Antibody variants against the RRM domain of yeast eIF3 subunit B

The target was the RRM domain of Saccharomyces cerevisiae eukaryotic translation initiation factor 3 subunit B: QYIVVNGAPVIPSAKVPVLKKALTSLFSKAGKVVNMEFPIDEATGKTKGFLFVECGSMNDAKKIIKSFHGKRLDLKHRLFLYTMKD

The starting binder was an antibody Fv: VH: QVQLVQSGAEVKKPGSSVKVSCKASGGTFDLWTIHWVRQAPGQGLEWMGDIDLLTDEIDYNQRFKGRVTITADESTSTAYMELSSLRSEDTAVYYCARRPSMMGRLALDIWGQGTLVTVSS VL: DIVMTQTPLSLSVTPGQPASISCRSSQSLKEGDEDRYLHWYLQKPGQSPQLLIYEISNRASGVPDRFSGSGSGTDFTLKISRVEAEDVGVYYCMQNFELPITFGQGTKLEIK

Predicted structure:
């Protein structure tokens, strides 16, 4: 079960492990997180401002979306979370 | 516990430069924005600029652009502010402060102890 | 630049009496229905500024409930319901709605 997270910071690919750890910790407070994938823009070497989150179940995905959709990550970034259809 | 510890007081001559350090302990430095704020004797607070450690973006107050350089060394969890072409009106206490990690407060919640820089002939 | 104007600039209060500090911005700090880019700091004598109220009305950790913040748009108020001796210092409002970040001129609170 996957969700898409929009509105994340655009960061250098070398910083992905730091952001991945932080977001995994944050989202795991609401539901089980299995994995995260940060698409990289090859031309810039930076993330694209969105990521995919693999959740333990659809119920986990719904809990994470309920807790974090529309919430501010920081001054410049607000998260928008959506389910993905298979 | 999060702390910011700054380098010690400095006495400088006009025309020289100063580099103030701000060492962080506790928390996850790479998730913060470090800001620099100064306070001239008997005066208020003036924002100089910031560095976002997650995005590597730096913002400067245009009043200082060209004289202020903000950097960081993530391996030592230390931010730096260098002010060049010093004048007597640059005499002030220089503070670093952080904006906290993700989903945290929008405010500057932890401040360093301040660094007095005195510029005199 | 957004100009932050505090009134009064100086305040002398008998212990146990209330105090009120006004902060006005030269333009609205509201983005849509979000109104949270105004913060208050206290600088006690000889100390660094410390966060008092964030996002208009939220007390920082360890701040007594006699401190409260309110306001919207361009007009903001910090209130102390009963002033105590440890409240002496200079109070600053700060906006981070847009860069550069700007502070009010400060309000010095003294015990009468």
């Amino acid at each position: 079960q996957y969700i898409v997270v929009n509105g994340a910071p655009v960061i250098p690919s070398a910083k992905v492990p730091v952001l991945k750890k932080a977001l995994t910790s944050l989202f795991s407070k609401a539901g089980k997180v299995v994995n995260m994938e940060f698409p990289i823009d090859e031309a810039t070497g930076k993330t694209k401002g969105f990521l995919f989150v693999e959740c333990g179940s659809m119920n986990d995905a719904k809990k994470i979306i309920k807790s974090f959709h529309g919430k501010r990550l920081d001054l410049k970034h607000r998260l928008f979370l959506y389910t993905m259809k298979d | 516990q999060v702390q910011l510890v700054q380098s010690g007081a400095e006495v400088k001559k006009p025309g020289s430069s100063v580099k103030v350090s701000c060492k962080a302990s506790g928390g996850t430095f790479d998730l913060w924005t470090i800001h620099w704020v100064r306070q001239a004797p008997g005066q208020g607070l003036e924002w100089m600029g910031d560095i976002d450690l997650l995005t590597d973006e730096i913002d400067y107050n245009q009043r200082f652009k060209g004289r202020v350089t903000i950097t960081a060394d993530e391996s030592t969890s230390t931010a730096y502010m260098e002010l060049s072409s010093l004048r007597s009106e640059d005499t002030a206490v220089y503070y670093c402060a952080r904006r906290p990690s993700m989903m945290g407060r929008l405010a500057l919640d932890i401040w360093g102890q301040g660094t007095l820089v005195t510029v005199s002939s | 630049d957004i100009v932050m104007t505090q009134t009064p600039l100086s305040l002398s209060v008998t212990p146990g009496q209330p105090a009120s500090i006004s902060c006005r911005s030269s333009q609205s700090l509201k983005e849509g229905d979000e109104d949270r880019y105004l913060h208050w700091y206290l600088q006690k004598p000889g100390q660094s500024p410390q966060l008092l109220i964030y996002e208009i009305s939220n007390r920082a950790s360890g701040v007594p409930d006699r401190f409260s913040g309110s306001g919207s748009g361009t007009d903001f108020t910090l209130k102390i319901s009963r002033v105590e001796a440890e409240d002496v210092g200079v109070y600053y409002c700060m906006q981070n709605f847009e860069l550069p970040i700007t502070f009010g001129q400060g309000t010095k609170l003294e015990i009468k």

The site combined a helical face of the target, bearing Lys15, Val18, Leu19, Ala22, Leu23 and Leu26, with loops around Ile11 and from Arg72 to Arg78. The heavy chain covered the helix, and both antibody chains met at target Leu75. Numbering is sequential along each chain and follows no antibody scheme. All structures here were predicted, and all outcomes were computed from their interfaces rather than measured.

The first candidate, heavy-chain R99K + L106V, was predicted to be neutral. Both original CDR-H3 residues had rested against target Leu75, whereas Lys99 only grazed target Asp74 and Val106 made no lasting contact. Light-chain Leu99 replaced light-chain Tyr37 against Leu75, perhaps offering some compensation, and light-chain Glu34 lost its salt bridge to target Arg78. The starting design remained the current lead.

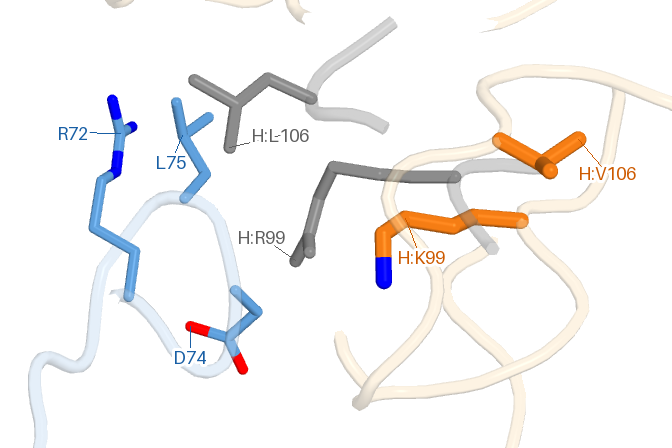
Heavy-chain R99K + L106V, with old side chains in gray, new ones in orange, and target Arg72, Asp74 and Leu75 in blue. Each close-up shows one of several predicted models, with close polar atoms joined by dashes; some don't hold up in repeat predictions, and the text doesn't count them.

Heavy-chain R99K alone also scored level with the current lead and was set aside. Lysine gave up the contact with target Leu75, which light-chain Leu99 again picked up. The same salt bridge disappeared, and heavy-chain Met102 lost target Ala22 and Leu23. The contacts did not explain why these losses cost so little.

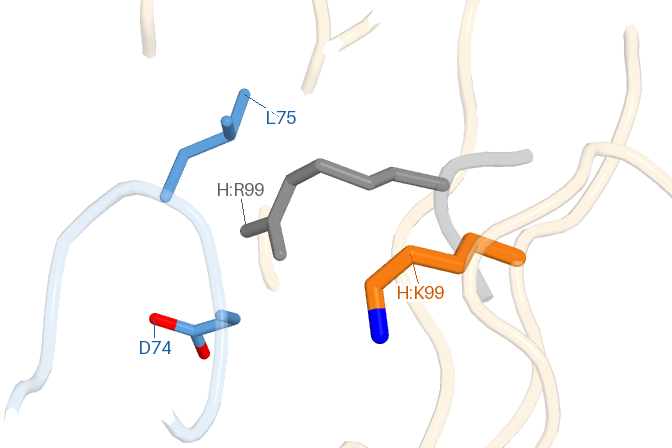
Heavy-chain R99K beside target Asp74 and Leu75.

Light-chain R36Q was predicted to improve binding and became the current lead. In CDR-L1, Arg36 had brushed target Arg72, while glutamine had no consistent partner. Removing a positive charge near an arginine may have helped in this background, but no new contact accounted for the gain.

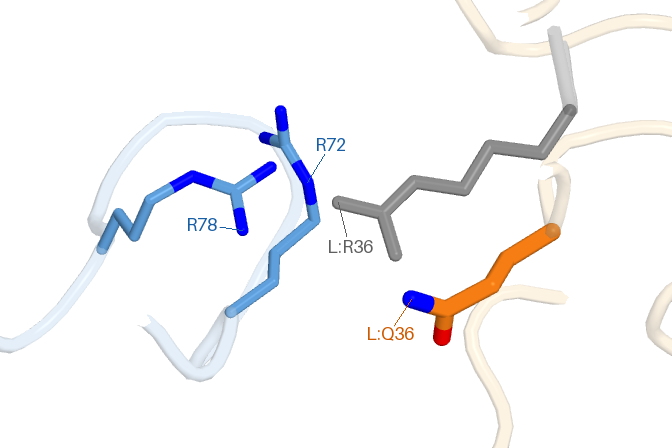
Light-chain R36Q with target Arg72 and Arg78.

Heavy-chain L106I left predicted binding about the same and was not kept. In the current lead, this CDR-H3 leucine lay against target Arg72 and Asp74; isoleucine lay against Arg72 and Leu75. The two similarly sized hydrophobic residues apparently made an even trade.

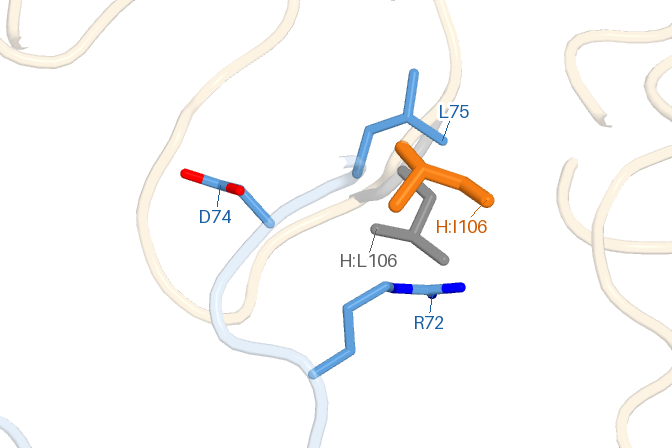
Heavy-chain L106I with target Arg72, Asp74 and Leu75.

The next candidate, heavy-chain S101V, was predicted to be neutral, so the current lead stood. The CDR-H3 serine had no stable contact, and valine only skimmed target Leu73 and Asp74. Neighboring heavy-chain Met102 exchanged target Leu19 for Leu26, which suggested redistributed packing with no net gain.

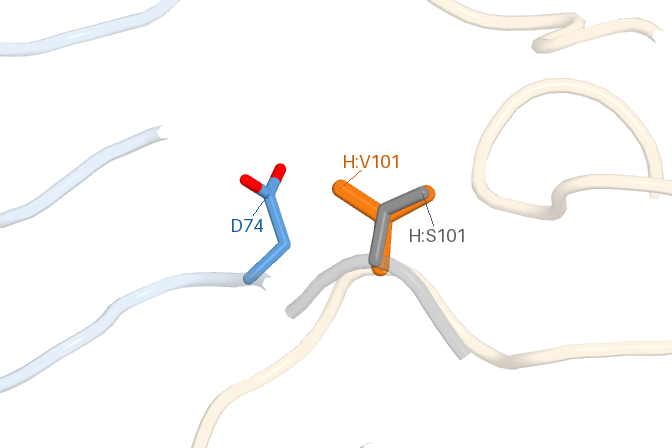
Heavy-chain S101V near target Asp74.

Heavy-chain L54M was expected to be a weaker binder and was dropped. Leucine in CDR-H2 had nestled among target Pro9, Ile11 and Leu19, but methionine retained only Leu19. A branched side chain probably spanned this hydrophobic junction of loop and helix better than a flexible, linear one.

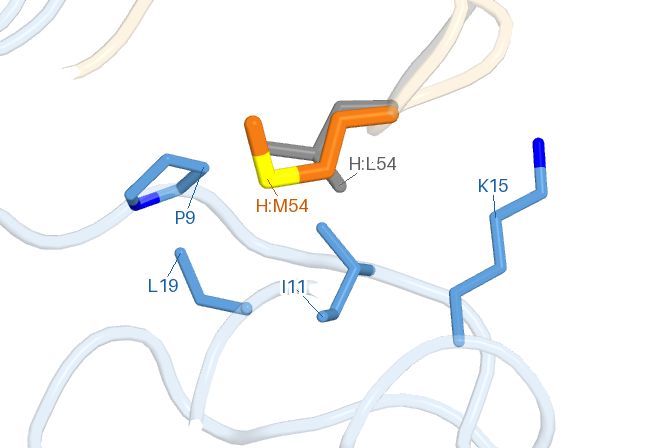
Heavy-chain L54M among target Pro9, Ile11, Lys15 and Leu19.

Heavy-chain D30L scored far above the current lead and replaced it. The CDR-H1 aspartate had hardly reached target Val18, whereas leucine packed against it, plausibly giving that nonpolar side chain a more suitable neighbor than a carboxylate. Elsewhere, heavy-chain Met102 gained a main-chain hydrogen bond to the backbone of target Leu73, which may also have contributed.

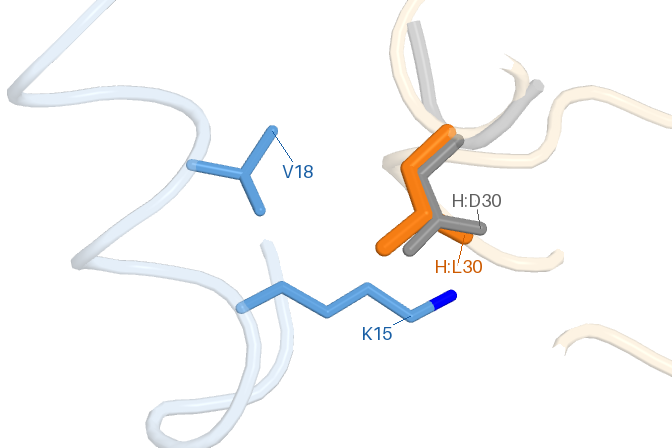
Heavy-chain D30L beside target Lys15 and Val18.

Light-chain Y37N was predicted to destabilize the complex severely and was rejected. The CDR-L1 tyrosine had both hydrogen-bonded to target Arg72 and covered Leu75; asparagine kept only the hydrogen bond. Heavy-chain Arg99 also lost Leu75, and heavy-chain Met102 and Met103 lost their backbone bonds to target Leu73. New contacts from light-chain Phe97 to Arg72 and light-chain Leu99 to Leu75 evidently fell short of compensating. The ring may have helped hold the target loop against CDR-H3.

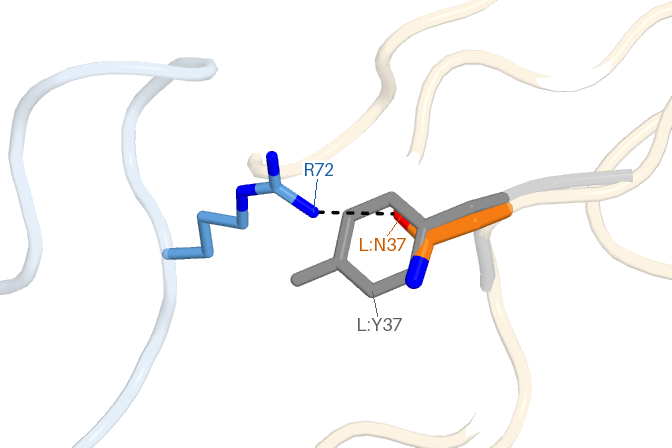
Light-chain Y37N near target Arg72, with the old binder superimposed on the new pose.

Heavy-chain L30F + R99Y scored far below the current lead and went no further. Phe30 lost leucine's contact with target Val18 and merely grazed Lys15. Tyr99 kept target Leu75 and added Asp74, but light-chain Tyr37 lost its hold on Leu75. Either ring might have been too bulky, and their effects could not be separated.

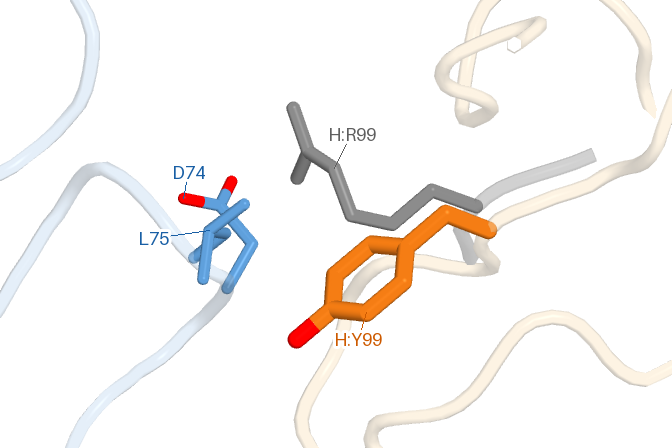
Heavy-chain R99Y with target Asp74 and Leu75.

Heavy-chain T55A + S101R was predicted to impair binding greatly and was discarded. In CDR-H2, Thr55 had lightly touched target Pro9, Val10, Ile11 and His77, of which alanine kept Val10 and Ile11. Arg101 turned serine's glancing contacts with target Leu73 and Asp74 into close packing and a salt bridge to Asp74, while heavy-chain Leu30 gained target Lys15. These added contacts did not explain the outcome; losing threonine or accommodating a large, charged arginine may have outweighed them.

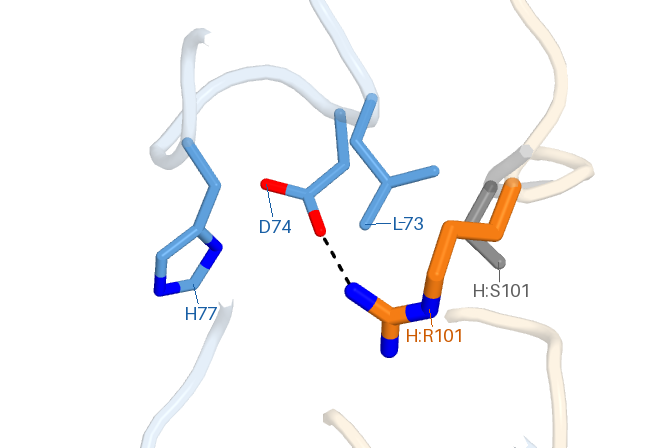
Heavy-chain S101R with target Leu73, Asp74 and His77.

The reversion light-chain Q36R was predicted to be neutral, and glutamine stayed. By now Gln36 formed a hydrogen bond to target Arg72, which arginine replaced with a nearby like charge. That looked unfavorable yet had no clear cost, so the earlier benefit of glutamine seemed to depend on context.

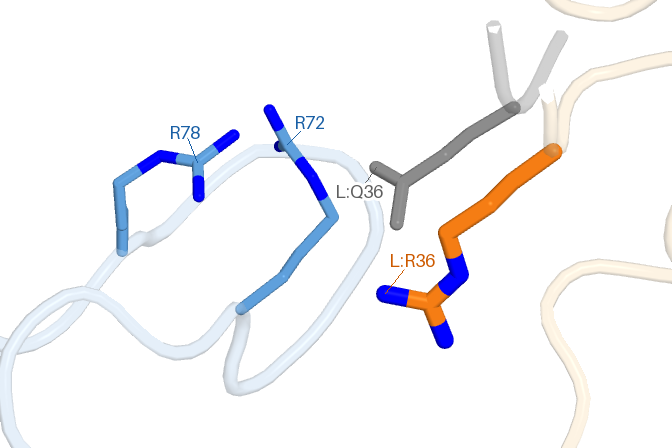
Light-chain Q36R near target Arg72 and Arg78.

With heavy-chain M103I, the antibody was expected to be a weaker binder, so methionine was retained. Isoleucine preserved this CDR-H3 position's contacts with target Leu26, Phe68 and Leu73, including the backbone hydrogen bond, but lost Lys71 and Arg72. Methionine's length and flexibility probably fitted the space better.

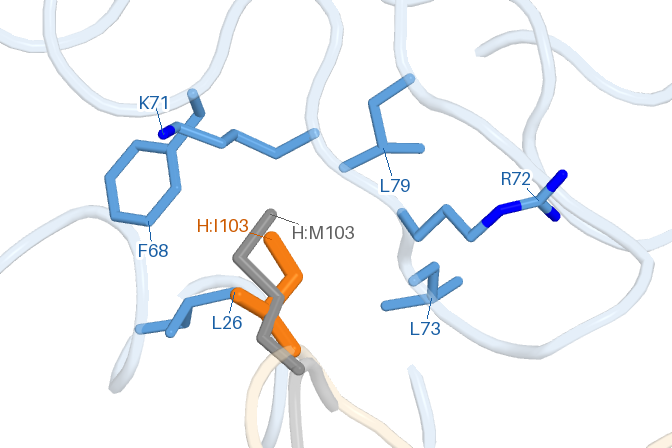
Heavy-chain M103I among target Leu26, Phe68, Lys71, Arg72, Leu73 and Leu79.

Heavy-chain S101G + light-chain I101F was predicted to be beneficial, and both swaps entered the current lead. Glycine, like serine, only skimmed target Leu73 and Asp74. In CDR-L3, phenylalanine reached target Leu75, where isoleucine had made no lasting contact, while heavy-chain Met103 let go of target Lys71. Extra hydrophobic cover for Leu75 was a plausible cause, although neither swap was tested alone.

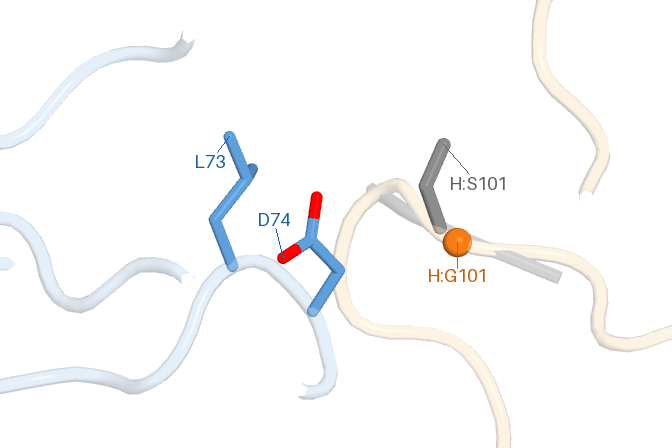
Heavy-chain S101G beside target Leu73 and Asp74.

Light-chain E34D scored on a par with the current lead and was not adopted. Both acids formed salt bridges from CDR-L1 to target Arg72 and Arg78, suggesting that the shorter side chain had sufficient reach.

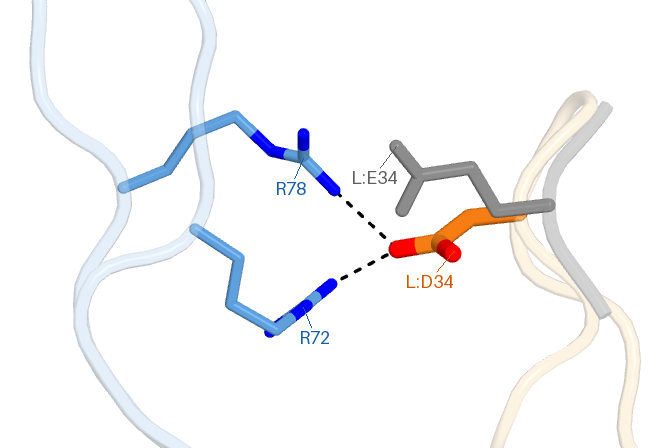
Light-chain E34D with target Arg72 and Arg78.

Light-chain N96Y was predicted to impair binding, leaving the current lead in place. Either residue contacted target Leu75 from CDR-L3, but with tyrosine, heavy-chain Arg99 lost Leu75, while heavy-chain Met103 regained target Lys71. The larger ring may have crowded an already well-surrounded leucine.

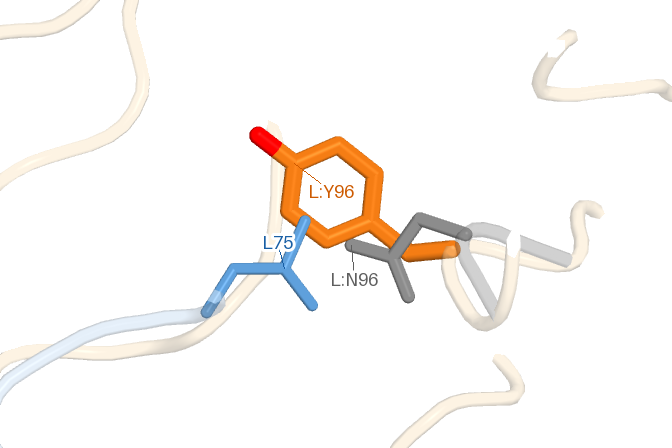
Light-chain N96Y beside target Leu75.

The best design in the series carried heavy-chain D30L + S101G and light-chain R36Q + I101F: VH: QVQLVQSGAEVKKPGSSVKVSCKASGGTFLLWTIHWVRQAPGQGLEWMGDIDLLTDEIDYNQRFKGRVTITADESTSTAYMELSSLRSEDTAVYYCARRPGMMGRLALDIWGQGTLVTVSS VL: DIVMTQTPLSLSVTPGQPASISCRSSQSLKEGDEDQYLHWYLQKPGQSPQLLIYEISNRASGVPDRFSGSGSGTDFTLKISRVEAEDVGVYYCMQNFELPFTFGQGTKLEIK

It scored far above the starting antibody, and its interface was predicted with confidence.

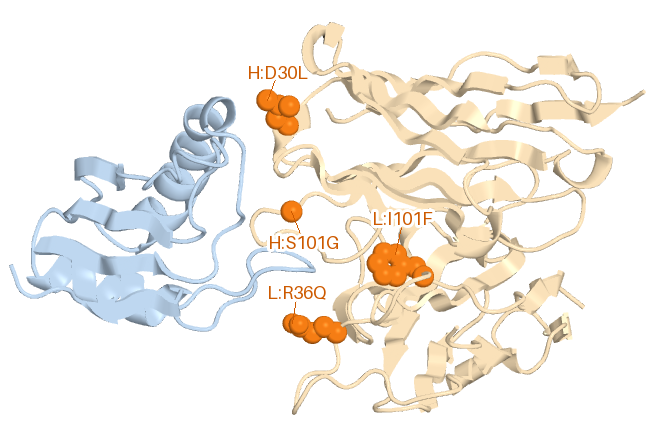
The whole final complex, with the target in pale blue, the binder in pale orange and side chains that differ from the start as orange spheres.

Overall, the predictions favored well-fitted hydrophobic side chains along the target helix: leucine at heavy-chain 30 against Val18, leucine at heavy-chain 54 against Pro9, Ile11 and Leu19, and methionine at heavy-chain 103 against Leu26 and Phe68. Heavy-chain Met102 added packing and joined Met103 in bonding to the backbone of target Leu73. Around target Leu75, they favored light-chain Tyr37, a compact light-chain Asn96, and light-chain Phe101 paired with heavy-chain Gly101. Acidic residues faced the target's basic ones, with heavy-chain Asp56 and Glu74 at Lys15, heavy-chain Glu57 and Asp59 at Lys76, and either acid at light-chain 34 serving Arg72 and Arg78.

Conservative swaps at heavy-chain 99 and 106 were tolerated. The predictions argued against light-chain Y37N or N96Y, against even the modest reshaping of heavy-chain L54M or M103I, and against the heavy-chain pairs L30F + R99Y and T55A + S101R, both of which added bulk beside the target loop.